Engineer: What surface does this nanobody cover on its target, dihydrodiol dehydrogenase from Actinomycetes?

The target sequence is: MTIIHNEGQDPIIQIANEFTVIQVSYTSTGQRERLLVSSPRLGFQTLLDPLQLESLTWQPPEMYSKLLDTPYGPGTELNARPLSALLGKD

The starting binder is: EVQLLESGGGLVQAGDSLRLSCAASGRTSDILDMGWFRQAPGKEREFVAAISLIIGNLYYADSVKGRFTISRDNAKNTVYLQMNSLKPEDTAIYYCAAISPGGGYNILDPDSYDYWGQGTQVTVSS

Computed backbone of the complex, before any changes:
């Protein structure tokens, strides 16, 4: 784990393994607090609010395994299918 | 609402440099990322460079790495693209774009960008 301190910015928490690096930073718009979760390797990012984050605390391990099967995965040899194909839209 | 205004385009010769500017106005506190895309005649808009304003990561297309540098001036809500060693292949309309909150997105993908400038022409003669 690394905490990155930039002047005038909130700290960035960085965690990594042999496959990827993830960065997490605080952000808020008005009164709405969120975490920005970024994969700098892939250029993907998402904002998670407190309810979304809380829902992660009770997910079974199978949910995370299912997420790794999506087309938005790390770009390794995972069995991913495009989300658009699963939802039937562009 | 965010408005983006590009400037700095022009006609130059191969090997010259140009610096593009993109000034953001409006609700700029909502902007997560800013980037540059370009479109040559008959081609699709392609990614050039981007900066994450929250985290600070810089991203470049392989075709411009080592020649182009993206930077920002937080005091002026402005992002710059320094373009060095220009080639005729760099001829295009250059667009500034910005991402605001709305879900998970890829900073390299033009479909992820919510706001776009009008574009500025860069022409590099051989």
């Amino acid at each position: 784990m690394t905490i990155i301190h930039n002047e005038g910015q909130d700290p960035i928490i960085q965690i990594a393994n042999e496959f990827t690096v993830i960065q997490v930073s605080y952000t808020s718009t008005g009164q709405r607090e969120r975490l920005l979760v970024s994969s700098p390797r892939l250029g993907f990012q998402t904002l998670l609010d407190p309810l979304q984050l809380e829902s992660l605390t009770w997910q079974p391990p199978e949910m995370y395994s299912k997420l790794l099967d999506t087309p938005y995965g790390p770009g390794t040899e995972l069995n991913a299918r495009p989300l658009s194909a699963l939802l039937g839209k562009d | 609402e965010v408005q983006l205004l590009e400037s700095g385009g022009g006609l130059v010769q191969a090997g010259d440099s140009l610096r593009l500017s993109c000034a953001a106005s409006g609700r700029t506190s909502d902007i997560l990322d800013m980037g540059w895309f370009r479109q040559a005649p008959g081609k699709e808009r392609e990614f050039v460079a981007a900066i994450s304003l929250i985290i600070g990561n810089l991203y470049y297309a392989d075709s411009v790495k080592g020649r182009f540098t993206i930077s920002r001036d937080n005091a002026k809500n402005t992002v710059y693209l320094q373009m060095n060693s220009l080639k005729p292949e760099d001829t295009a309309i250059y667009y500034c774009a910005a991402i605001s909150p709305g879900g998970g997105y890829n900073i390299l993908d033009p479909d992820s960008y919510d706001y776009w400038g009008q574009g500025t022409q860069v022409t590099v003669s051989s």

Analyst: It covers beta strands and their adjoining loops. CDR3 runs along target residues 42 to 47, CDR2 lies over target Q23, L36 and P40, and CDR1 reaches target T29, Q45 and L47. Numbering is sequential along each chain, with no antibody scheme. All structures and outcomes here are computed, not measured in a lab. Each step is compared with the parent, the best design so far.

Engineer: Any binding penalty from D33->K/N57->D/G104->S?

Analyst: Yes, a large predicted penalty. In the parent, binder D33 hydrogen-bonds to target Q45, binder N57 does the same with target Q23, and binder G104 grazes target Q45 and T46. The variant cannot be placed reliably, so no single mutation can be blamed.

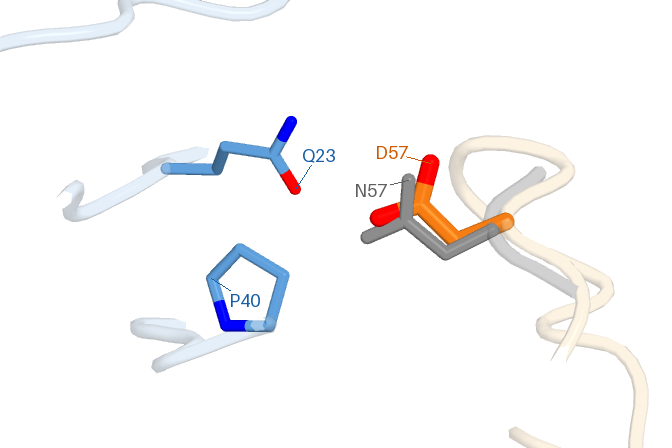
N57->D near target Q23 and P40, overlaid on the parent's pose, with the old side chain gray, the new one orange and target residues blue. Throughout, dashed lines are the polar contacts of just the one model drawn; only those that persist from model to model count as bonds in the text.

Engineer: Would G103->Q make the binder better?

Analyst: Probably, yes, and it becomes the parent. This CDR3 glycine only brushes the target, whereas glutamine hydrogen-bonds to target Q52 and the backbone of target L47. The binder shifts, and its G102 and G104 pair backbone to backbone with target L47 and Q45. Binder I54 also gains a backbone bond to target Q9. The glutamine seems to anchor the loop along the strand.

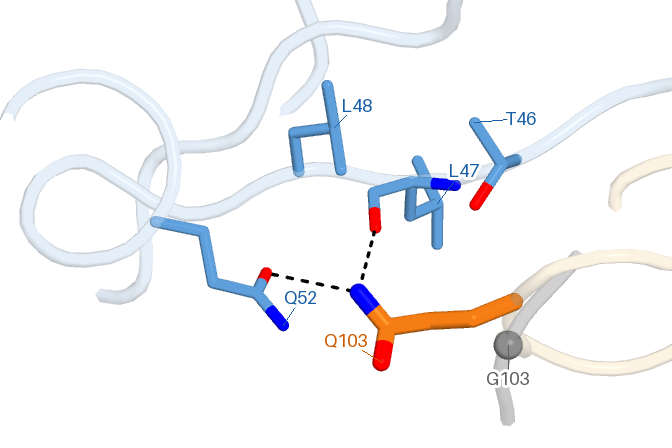
G103->Q beside target T46, L47, L48 and Q52.

Engineer: Would G56->R help or hurt the interaction?

Analyst: Neither, really, by prediction, so the parent stays. In CDR2, arginine rests against target Q9, which glycine hardly reaches, and bonds to the backbone of target G8. Binder P101 loses its contact with target L47, perhaps offsetting those gains.

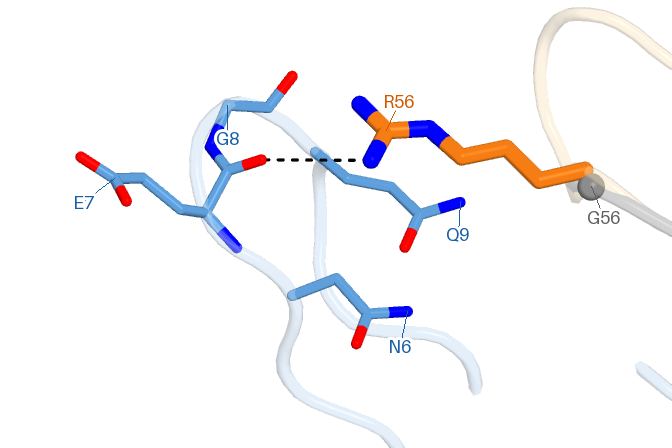
G56->R beside target N6, E7, G8 and Q9.

Engineer: What's the binding outcome of P101->F?

Analyst: No meaningful shift is predicted, and it isn't kept. Proline and phenylalanine at this CDR3 position both lie against target L47, so the larger ring finds no new partner here.

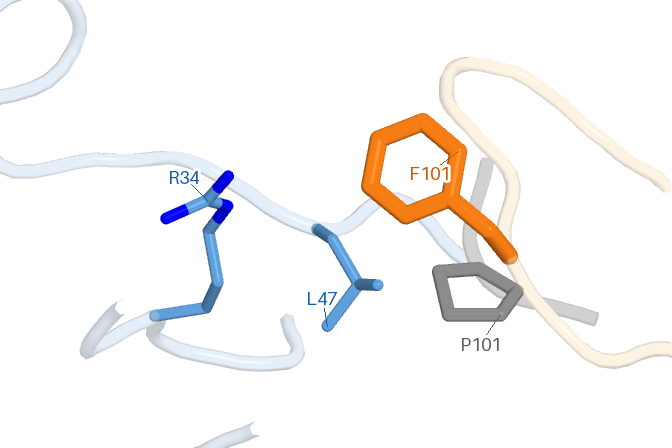
P101->F with target R34 and L47.

Engineer: Is the effect of S52->F/G56->R/N57->F on affinity positive, negative, or null?

Analyst: Null, as modelled, so the parent stands. In CDR2, F52 covers target G43, F44 and Q45, where serine makes little contact. R56 engages target N6, E7 and Q9, while F57 trades a hydrogen bond with target Q23 for contact with target P40. The binder moves, with its L32 leaving target L47 and its I55 changing partners, so gains and losses may cancel.

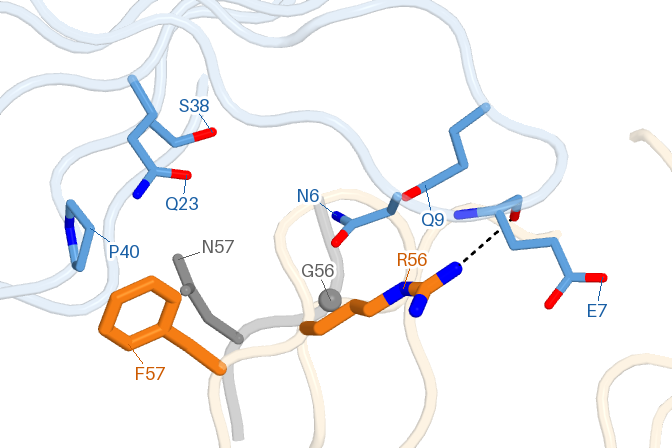
N57->F and G56->R with target N6, E7, Q9, Q23 and P40.

Engineer: Any binding penalty from L32->V/Y59->F/G102->E?

Analyst: Yes, a heavy one is predicted. The shorter V32 in CDR1 scarcely reaches target L47, though F59 in CDR2 still meets target P40. E102 loses glycine's backbone pairing with target L47, and binder Q103 and G104 also lose bonds to that strand. Disturbed CDR3 pairing is a plausible cause, but it isn't isolated.

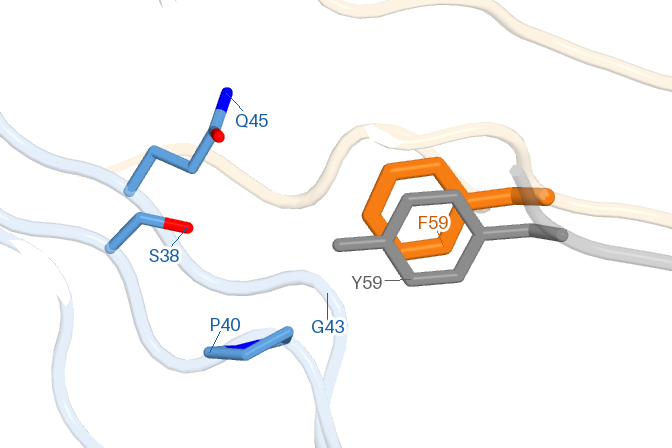
Y59->F among target S38, P40, G43 and Q45.

Engineer: Would Q103->V/N106->R/D114->E make the binder better?

Analyst: Probably not; it looks worse. All three sit in CDR3. Valine's side chain cannot replace glutamine's hydrogen bonds, and the backbone pairing on either side disappears. R106 keeps contact with target F44 and reaches target L86, but loses asparagine's bond to the backbone of target L42. Binder position 114 has no lasting contact either way.

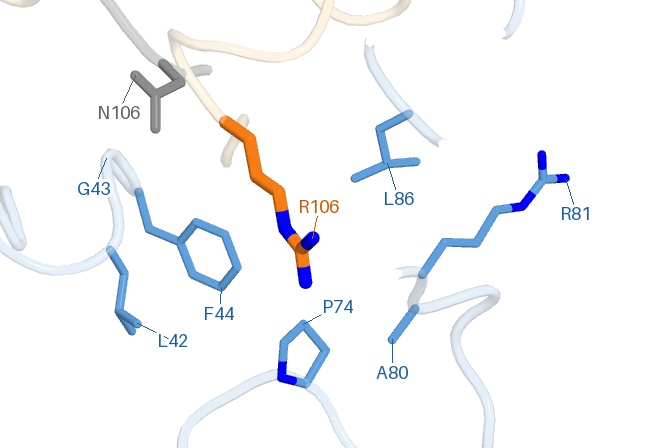
N106->R with target L42, G43, F44 and L86.

Engineer: Would I54->L/Y59->L/P101->Q help or hurt the interaction?

Analyst: Hurt, the prediction says. L54 in CDR2 still touches target L36 but loses the backbone bond to target Q9. L59 only skims target P40, and Q101 lets go of target L47. Thinner nonpolar contact may contribute.

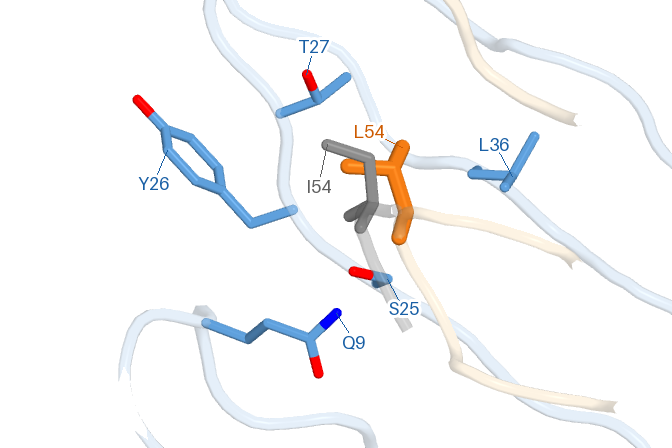
I54->L near target Q9, T27 and L36.

Engineer: What's the binding outcome of Y59->N/G104->N/I107->T?

Analyst: A large computed reduction. N59 leaves target P40 and bonds to target R81. N104 loses the backbone pairing with target Q45, while T107 stays paired with target G43 and adds a bond to target Q45. Binder Q103 gains bonds too, but binder L32 and D33 lose their partners. New polar contacts apparently don't replace the original fit.

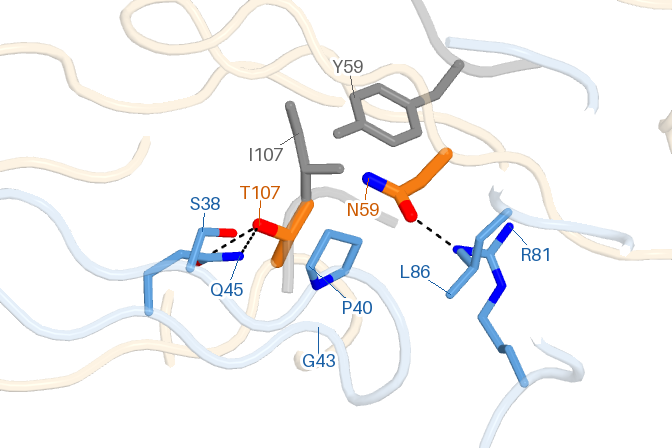
Y59->N and I107->T with target P40, G43, Q45 and R81.

Engineer: Is the effect of L32->I/P101->V/L108->F on affinity positive, negative, or null?

Analyst: Negative, as predicted. I32 keeps contact with target L47, and F108 in CDR3 settles against target G43. However, V101 no longer holds target L47, and binder D33 loses its bond to target Q45. Either loss could matter.

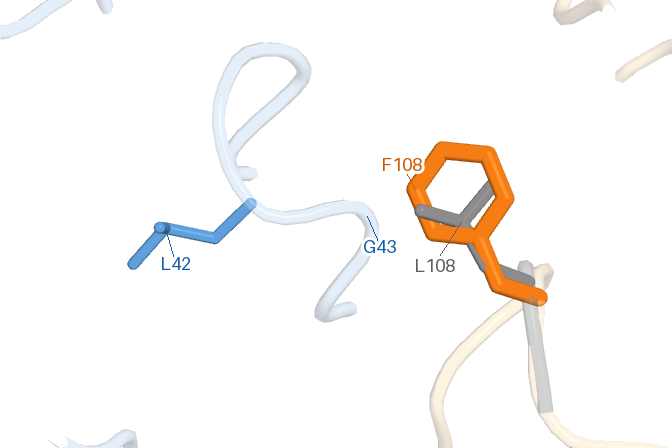
L108->F beside target L42 and G43.

Engineer: Any binding penalty from I54->Y/G102->T/N106->V?

Analyst: Yes, a severe one is expected. In the parent, I54 lies against target L36, G102 pairs with target L47, and N106 bonds to the backbone of target L42. Valine's side chain cannot make that last bond, but without a dependable pose the cause stays open.

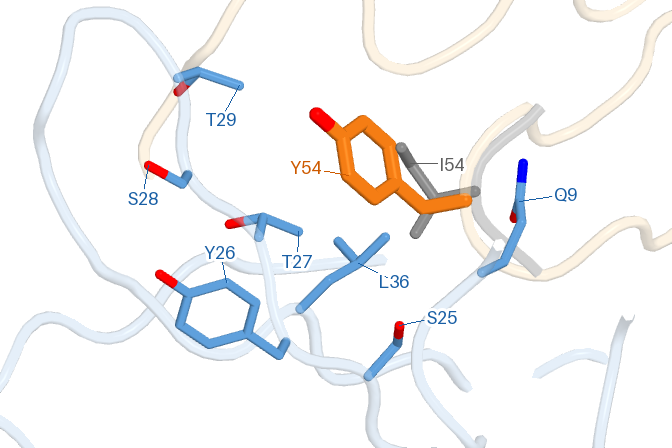
I54->Y with target Q9, T27, T29 and L36.

Engineer: Would Y59->M make the binder better?

Analyst: Probably not; it looks worse. Methionine makes only glancing contact with target P40, and binder I54 loses its bond to target Q9. Aromatic rings often stack well on proline, and this single mutation suggests a flexible chain is a poor substitute.

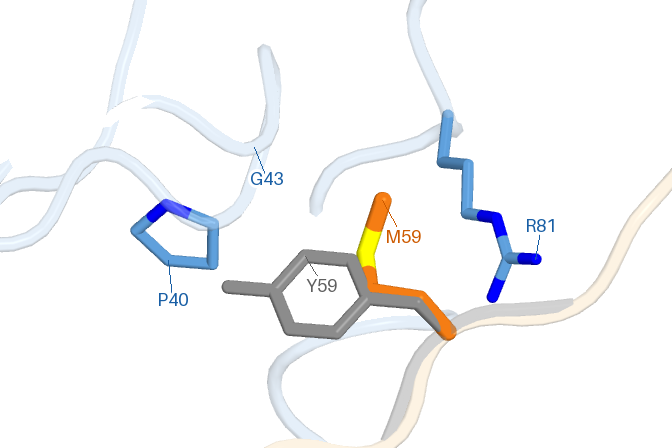
Y59->M near target P40, G43 and R81, with the parent overlaid on the new pose.

Engineer: Would S52->F/N57->F/P101->F help or hurt the interaction?

Analyst: Help, by prediction, and this becomes the parent. F52 covers target G43 and Q45, F57 swaps target Q23 for P40, and F101 spans target R34 and L47. As the binder shifts, its Y59 bonds to the backbone of target P40, though its I55 leaves target I12 and L36. P101->F is neutral alone, as are the other two alongside G56->R, so the benefit may depend on the combination.

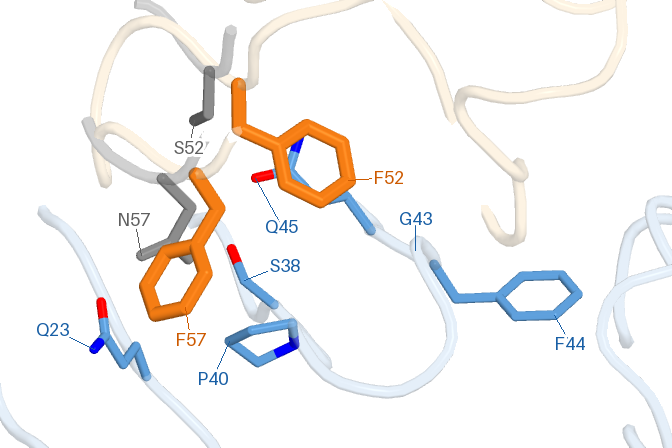
N57->F and S52->F with target Q23, P40, G43, F44 and Q45.

Engineer: What's the binding outcome of G104->A?

Analyst: A large predicted reduction, with no trustworthy placement. The backbone of binder G104 bonds to target Q45 and T46. Alanine adds only a methyl group, so this position probably lacks room or needs a backbone shape that favors glycine.

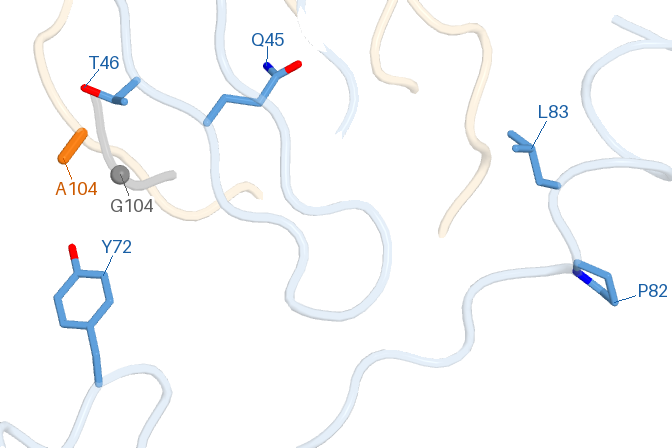
G104->A with target Q45, T46, Y72, P82 and L83.

Engineer: Is the effect of D30->Q/G56->R/L108->Q on affinity positive, negative, or null?

Analyst: Positive, as modelled, and all three carry forward. R56 lies against target N6 and bonds to target Q9, where glycine has no stable contact. The pose shifts, and binder I55 gains target S38. Q30 in CDR1 touches target T29 as aspartate does, and binder position 108 stays unengaged. Arginine is the most visible change, but it is neutral on an earlier parent and can't take sole credit.

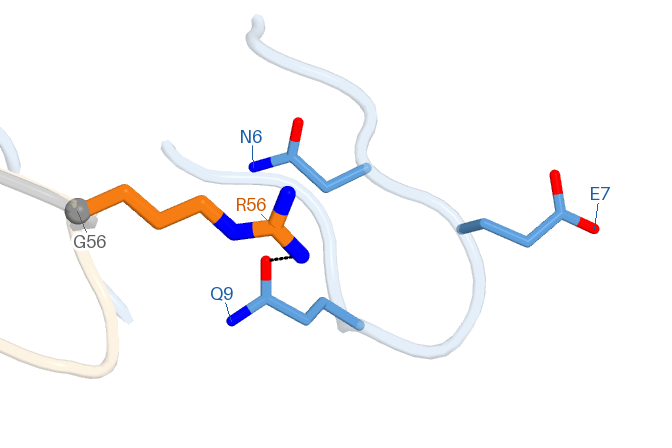
G56->R with target N6, E7 and Q9.

Engineer: Any binding penalty from F52->S/F57->N/Q103->G?

Analyst: Yes, a large one in the prediction. These reversions remove the rings lying on target P40 and G43 to Q45, along with glutamine's bonds to target L47 and Q52. Binder N57 and I55 recover their starting contacts, which apparently can't compensate. That supports the three removed residues as a group.

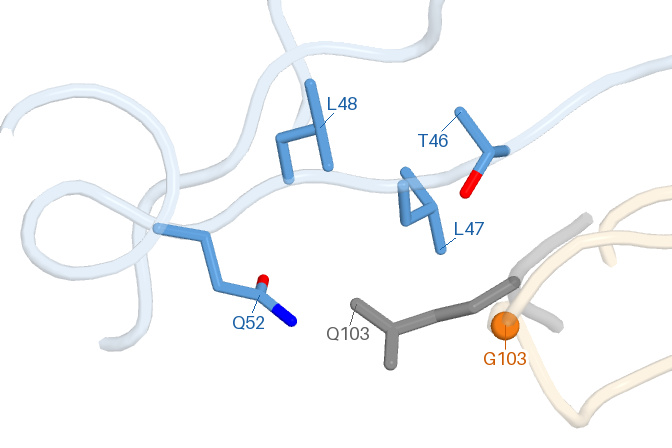
Q103->G beside target T46, L47, L48 and Q52.

Engineer: Would F52->W/R56->P/Y105->G make the binder better?

Analyst: Probably not; it looks far worse, and its placement is uncertain. Tryptophan may crowd target G43 to Q45, and proline lacks arginine's reach toward target N6 and Q9. Glycine removes a CDR3 tyrosine that both rests on and bonds to target Q45. These effects can't be separated.

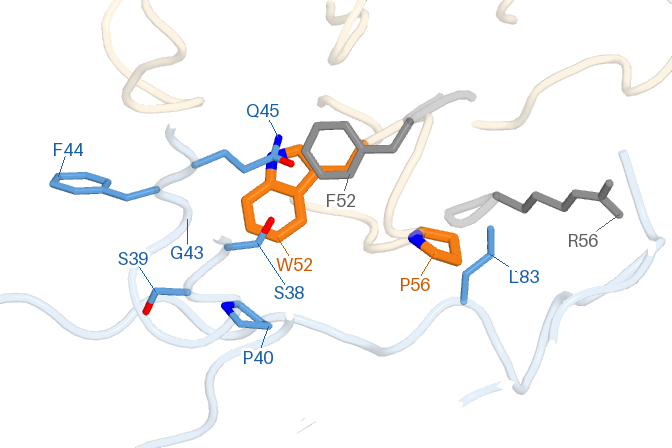
F52->W and R56->P with target P40, G43, F44 and Q45.

Engineer: Which design comes out best?

Analyst: The one carrying D30->Q/S52->F/G56->R/N57->F/P101->F/G103->Q/L108->Q. It is predicted to be far better than the start, with moderate confidence in its interface.

Its sequence is: EVQLLESGGGLVQAGDSLRLSCAASGRTSQILDMGWFRQAPGKEREFVAAIFLIIRFLYYADSVKGRFTISRDNAKNTVYLQMNSLKPEDTAIYYCAAISFGQGYNIQDPDSYDYWGQGTQVTVSS

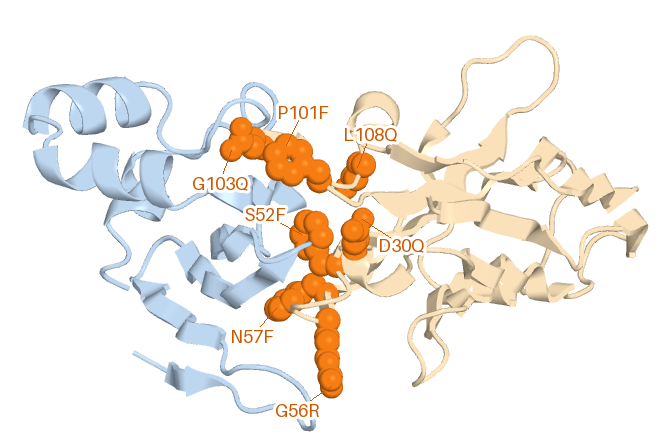
The whole final complex, with the target pale blue, the binder pale orange and side chains that differ from the start as orange spheres.

Engineer: So what does this target want from a binder?

Analyst: The predictions favor a CDR3 whose backbone pairs with target G43, Q45 and L47. The clearest preferences are glutamine at binder 103, reaching target Q52, and glycine at binder 104. Keeping binder G102, Y105 and N106 also looks sensible, as does keeping binder L32 and D33 against target L47 and Q45, though that evidence comes from combined mutations.

Around that core, they favor tyrosine at binder 59 against target P40, and phenylalanines together at binder 52, 57 and 101. Arginine at binder 56, reaching target N6 and Q9, belongs to the best combination but shows no benefit alone. They argue against adding a side chain at binder 104, replacing the ring at binder 59 with an aliphatic chain, or trading backbone pairing for scattered new contacts.